# An antibody Fv against a bacterial N-acetyltransferase domain-containing protein

Our target was an N-acetyltransferase domain-containing protein from bacteria: MNYKIIRLTDNPALKEQAAQWFHEKWNIPLAAYMESMEACLTDKSPVPQWYLAIENNRIIGGLGVIENDFHNRKDLTPNVCAVYIEQDKRGNGIAGALLDYVCADMKEKGIDALYLLTDHTAFYERYGWEFFCMVQGDGEPELSRMYVHRG

We started from this antibody Fv: VH: QVQLPESGPRLVKPSETLSLTCSVSGESINSGDNYWTWIRQHPGKGLEWIGNIHYSGYTEYSPSLKTRLTISIDTSKNQFYLRLNSATAADTAVYYCARLYFKIISWRLVYYRMDVWGQGTTVTVSS VL: DIVMTQSPLSLPVTPGEPASISCRSSQSLVIAGGNNFLDWYLQKPGQSPQLLIYLASNRASGVPDRFSGSGSGTYFTLKISRVEAEDVGVYYCMQSNRTPWTFGQGTKVEIK

Every structure and binding outcome here was a computational estimate, and none was measured.

## The heavy-chain CDR3 loop

We began with Y to R at heavy-chain position 111, numbering sequentially along each chain, and predicted affinity turned out higher. The tyrosine had made no lasting contact with the target, whereas the arginine formed a salt bridge with target E140. A long, positively charged side chain probably suited this acidic loop, giving an idle position something to do. This variant became our baseline, the design on which further swaps were made.

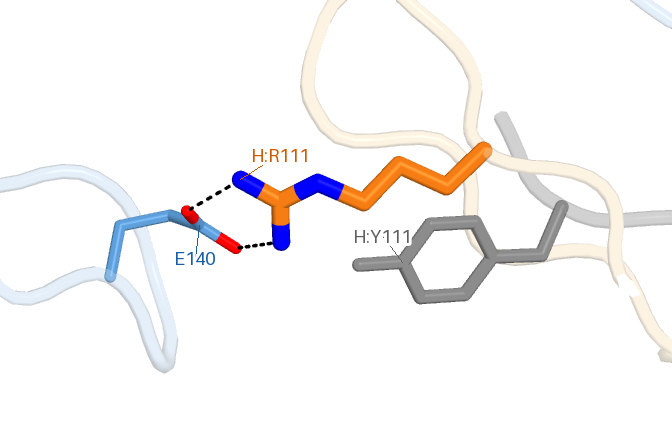
Y to R at heavy-chain position 111 beside target E140, with the old side chain gray, the new one orange and the target blue. These views use one predicted model apiece and draw its polar contacts as dashes; the discussion ignores those that don't recur across predictions.

R to L at heavy-chain position 108 left predicted binding about where it was. In the starting design, this arginine had formed salt bridges with target D119 and E140, but in the current baseline it simply rested against target W26. Leucine lay against the same ring, which suggested that the charge was by now dispensable. We kept the baseline.

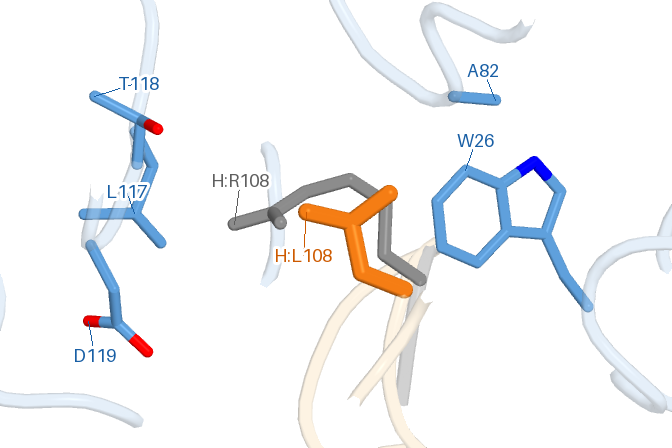
R to L at heavy-chain position 108, among target W26, A82, L117, T118 and D119.

Next we modelled Y to S at heavy-chain position 112, and it appeared to impair binding. The tyrosine had done two jobs, hydrogen bonding to the backbone of target N27 and packing against target P29. Serine did neither. It also carried a hydroxyl, but presumably on too short a side chain to reach, so the tyrosine stayed.

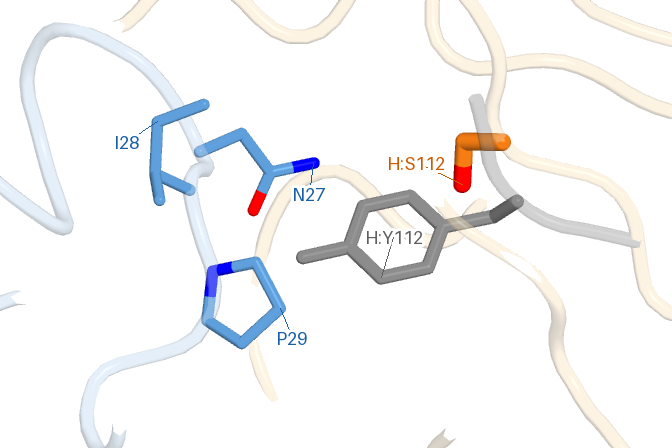
Y to S at heavy-chain position 112, with target N27, I28 and P29.

Then a quick look at I to T at heavy-chain position 104: it seemed to hurt predicted binding. Isoleucine had nestled against a hydrophobic patch made of target I28, P29 and F70. Threonine held on to I28 and F70 but lost the proline. Being smaller and more polar, it was probably a poorer cover for that greasy surface, and we retained isoleucine.

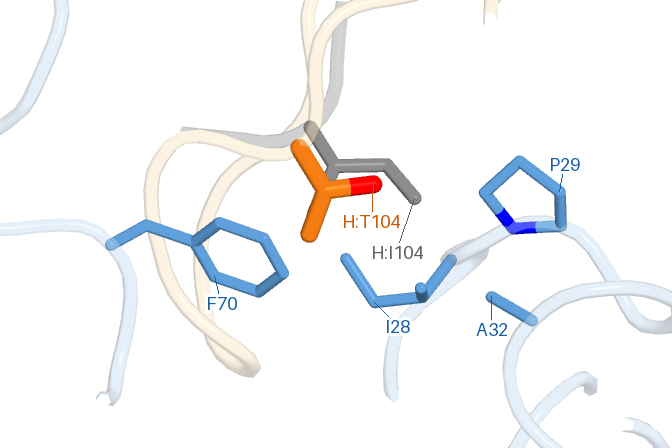
I to T at heavy-chain position 104, with target I28, P29, A32 and F70.

## The light-chain loops and heavy-chain CDR2

Following I to T at light-chain position 31, in CDR1, computed affinity came out higher. Isoleucine had touched target W26 and N27, while threonine touched only W26, so the contacts alone did not explain the gain. Perhaps a smaller, more polar group sat more comfortably near the asparagine. Notice that the same chemical swap had just gone the other way on a hydrophobic patch. This threonine joined the baseline.

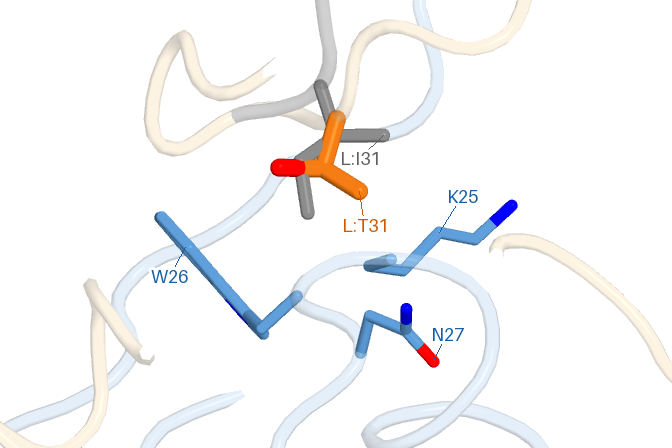
I to T at light-chain position 31, alongside target K25, W26 and N27.

S to Y at light-chain position 96, in CDR3, left modelled binding essentially as it was. This residue hydrogen bonded to target N27 through its own backbone, and the bond survived the much larger side chain. Elsewhere, heavy-chain E60 gained a hydrogen bond to target H23, with no evident net benefit. The baseline kept its serine.

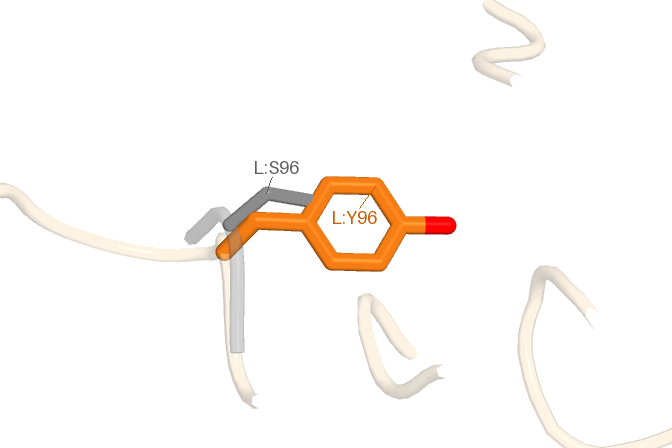
S to Y at light-chain position 96, with no target residue near enough to be drawn.

The next variant modelled S to G at heavy-chain position 56, in CDR2, and binding appeared unaffected. Serine had only grazed target A31 and E35, and glycine made no consistent contact. The pose did shift, though. Heavy-chain W107 traded target I28 and A32 for L117 and T118, heavy-chain I104 let go of target P29, and heavy-chain E60 picked up a hydrogen bond to target H23. Those gains and losses may have cancelled, and we did not carry the swap forward.

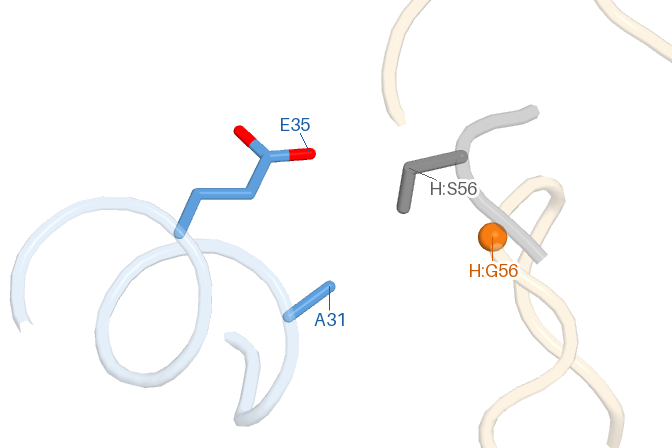
S to G at heavy-chain position 56, near target A31 and E35.

On to N to L at light-chain position 97, in CDR3: it seemed to help predicted binding. Asparagine had merely brushed target N27, whereas leucine packed against it. Next door, light-chain R98 gained a hydrogen bond to the backbone of target E24, while light-chain A32 lost a backbone-to-backbone bond with target K25. The closer packing and the new bond plausibly outweighed that loss, and this variant became the baseline.

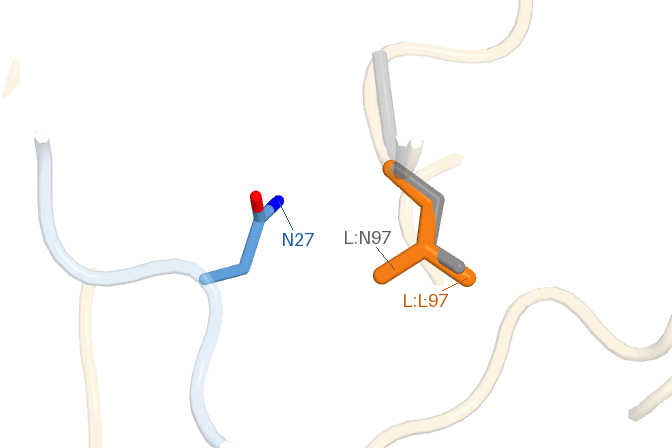
N to L at light-chain position 97, beside target N27.

## The two CDR3 loops

After F to R at heavy-chain position 102, predicted affinity was lower. Both side chains lay against target P29, but a flat aromatic ring was probably a better partner for proline than a flexible, charged chain. The surroundings changed too: heavy-chain Y112 lost its hydrogen bond and packing with target N27, and heavy-chain H54 came away from target A31. Light-chain A32 recovered its backbone bond to target K25, apparently too little to compensate. Phenylalanine stayed.

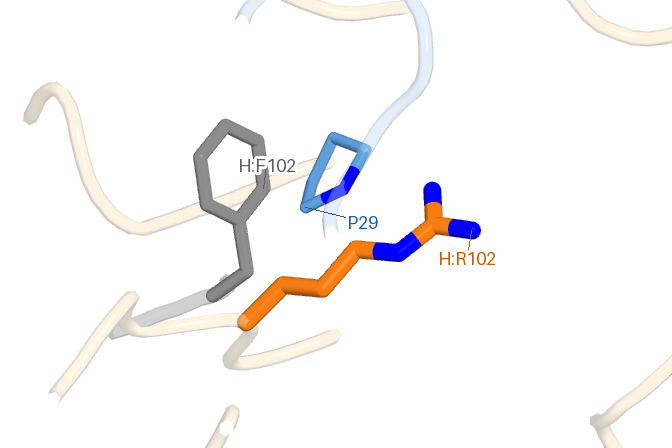
F to R at heavy-chain position 102, next to target P29.

S to R at light-chain position 96 greatly weakened predicted binding. The backbone hydrogen bond to target N27 was still there, so the contacts offered no explanation. Remember that tyrosine had been tolerated here, which argued against size alone. Arginine's charge or shape may have been the problem, though that was only an inference. We again kept serine.

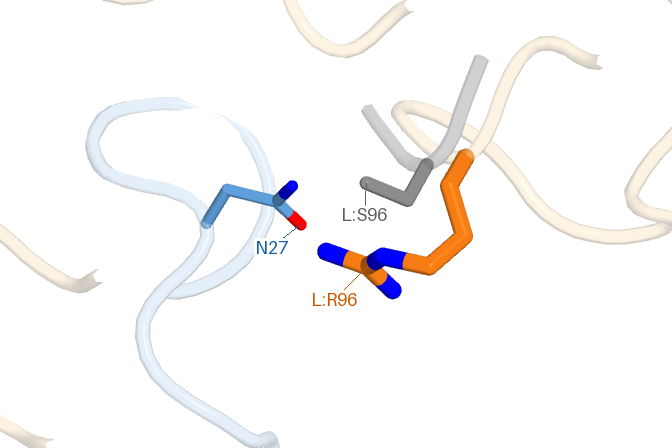
S to R at light-chain position 96, with target N27.

We then modelled R to F at light-chain position 98, and it appeared to impair binding severely. Arginine had both leaned on target E24 and hydrogen bonded to its backbone. Phenylalanine, with no side-chain donor, found no stable contact.

The effects reached the heavy chain, where I104, W107 and R108 lost their packing with target P29, S36 and W26, respectively. Heavy-chain I105, L109 and V110 gained contacts with target G137, I28 and E140, in that order. That rearrangement suggested that light-chain R98 helped seat the wider interface, and it remained in the baseline.

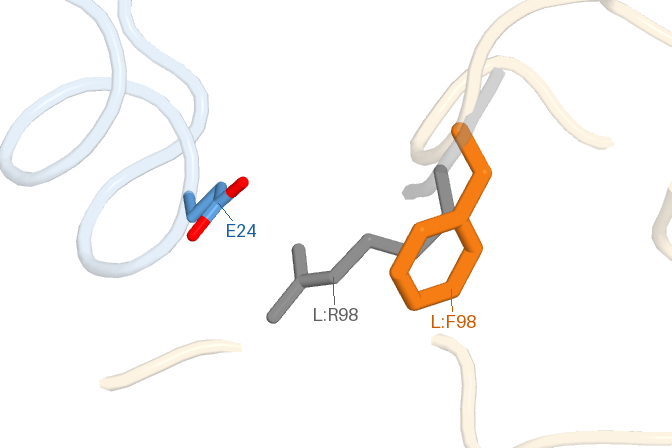
R to F at light-chain position 98, beside target E24.

A quick pass on R to S at heavy-chain position 108: it seemed to help predicted binding. Serine touched target W26, just as arginine and leucine had, so no new contact accounted for the improvement. Since leucine had also removed the charge without a gain, serine's small size or its hydroxyl was the likelier advantage. We took serine into the baseline.

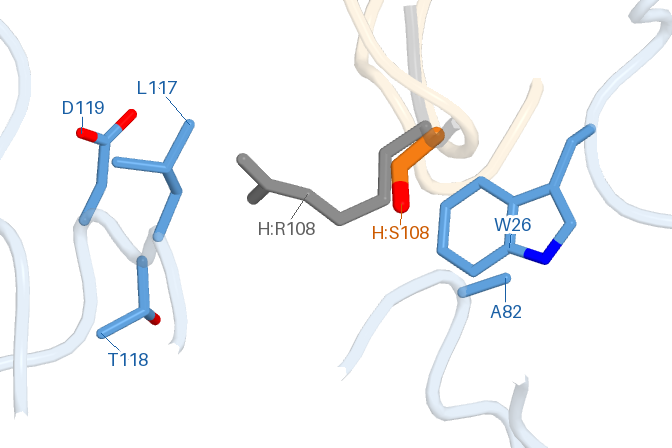
R to S at heavy-chain position 108, among target W26, A82, L117, T118 and D119.

## Heavy-chain CDR2 and light-chain CDR1

With Y to L at heavy-chain position 58, computed affinity turned out about the same. Tyrosine had covered A31 and M34 on a target helix, and leucine covered L30 and A31 on that helix instead. One hydrophobic contact apparently stood in for another, and the baseline kept its tyrosine.

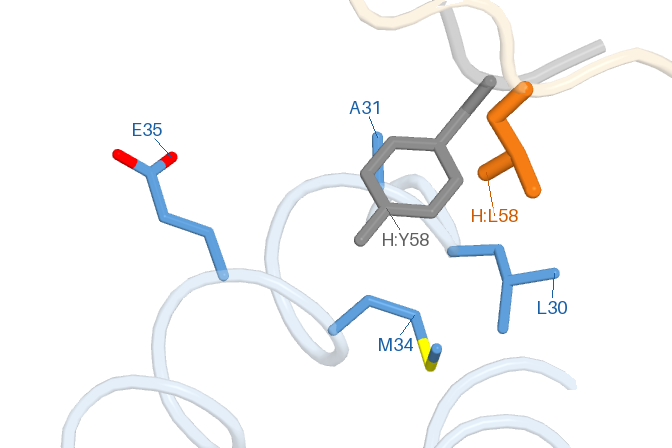
Y to L at heavy-chain position 58, with target L30, A31, M34 and E35.

F to S at light-chain position 37 weakened predicted binding. The phenyl ring had pressed against target N27, which serine scarcely reached. Light-chain L97 also lost its packing on that asparagine, as did light-chain R98 on target E24. In exchange, heavy-chain W107 gained packing with target D69, and light-chain A32 gained packing and a backbone bond with target K25. The ring had probably helped hold the light chain snugly around target N27, and we left it in place.

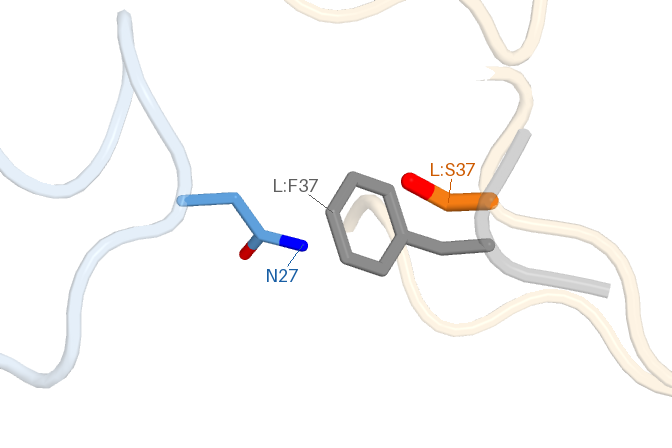
F to S at light-chain position 37, near target N27.

## The interface as a whole

The best design overall was this one: VH: QVQLPESGPRLVKPSETLSLTCSVSGESINSGDNYWTWIRQHPGKGLEWIGNIHYSGYTEYSPSLKTRLTISIDTSKNQFYLRLNSATAADTAVYYCARLYFKIISWSLVRYRMDVWGQGTTVTVSS VL: DIVMTQSPLSLPVTPGEPASISCRSSQSLVTAGGNNFLDWYLQKPGQSPQLLIYLASNRASGVPDRFSGSGSGTYFTLKISRVEAEDVGVYYCMQSLRTPWTFGQGTKVEIK

It carried four swaps: Y to R at heavy-chain position 111, R to S at heavy-chain position 108, I to T at light-chain position 31, and N to L at light-chain position 97. Its predicted binding was far better than that of the starting design, and its interface was modelled with confidence.

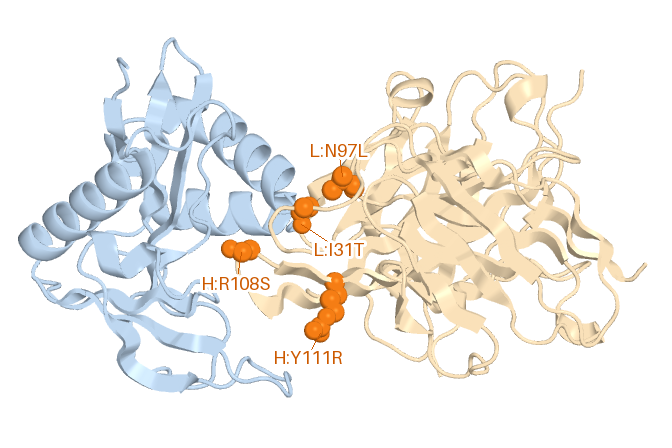
The whole final complex, with the target pale blue, the binder pale orange and the side chains that differ from the start as orange spheres.

So what did this target want from a binder? Above all, the predictions favored aromatic and hydrophobic side chains around the target loop of N27, I28 and P29. Those came from heavy-chain F102, I104 and Y112 and from light-chain F37 and L97. Heavy-chain W107 also lay against a broad, largely hydrophobic surface that included target Y33, W50, I66 and F70, although no variant tested it directly.

Around that core, the predictions favored arginine where it had a specific partner: at heavy-chain position 111 for target E140, and at light-chain position 98 for the backbone of target E24. Near target W26, they preferred small polar residues, namely serine at heavy-chain position 108 and threonine at light-chain position 31. Heavy-chain positions 56 and 58 each tolerated the one swap tried.

The things to avoid, by these predictions, were shrinking heavy-chain I104, heavy-chain Y112 or light-chain F37 to small polar residues, giving up the hydrogen bond from light-chain R98, and placing arginine at heavy-chain position 102 or light-chain position 96.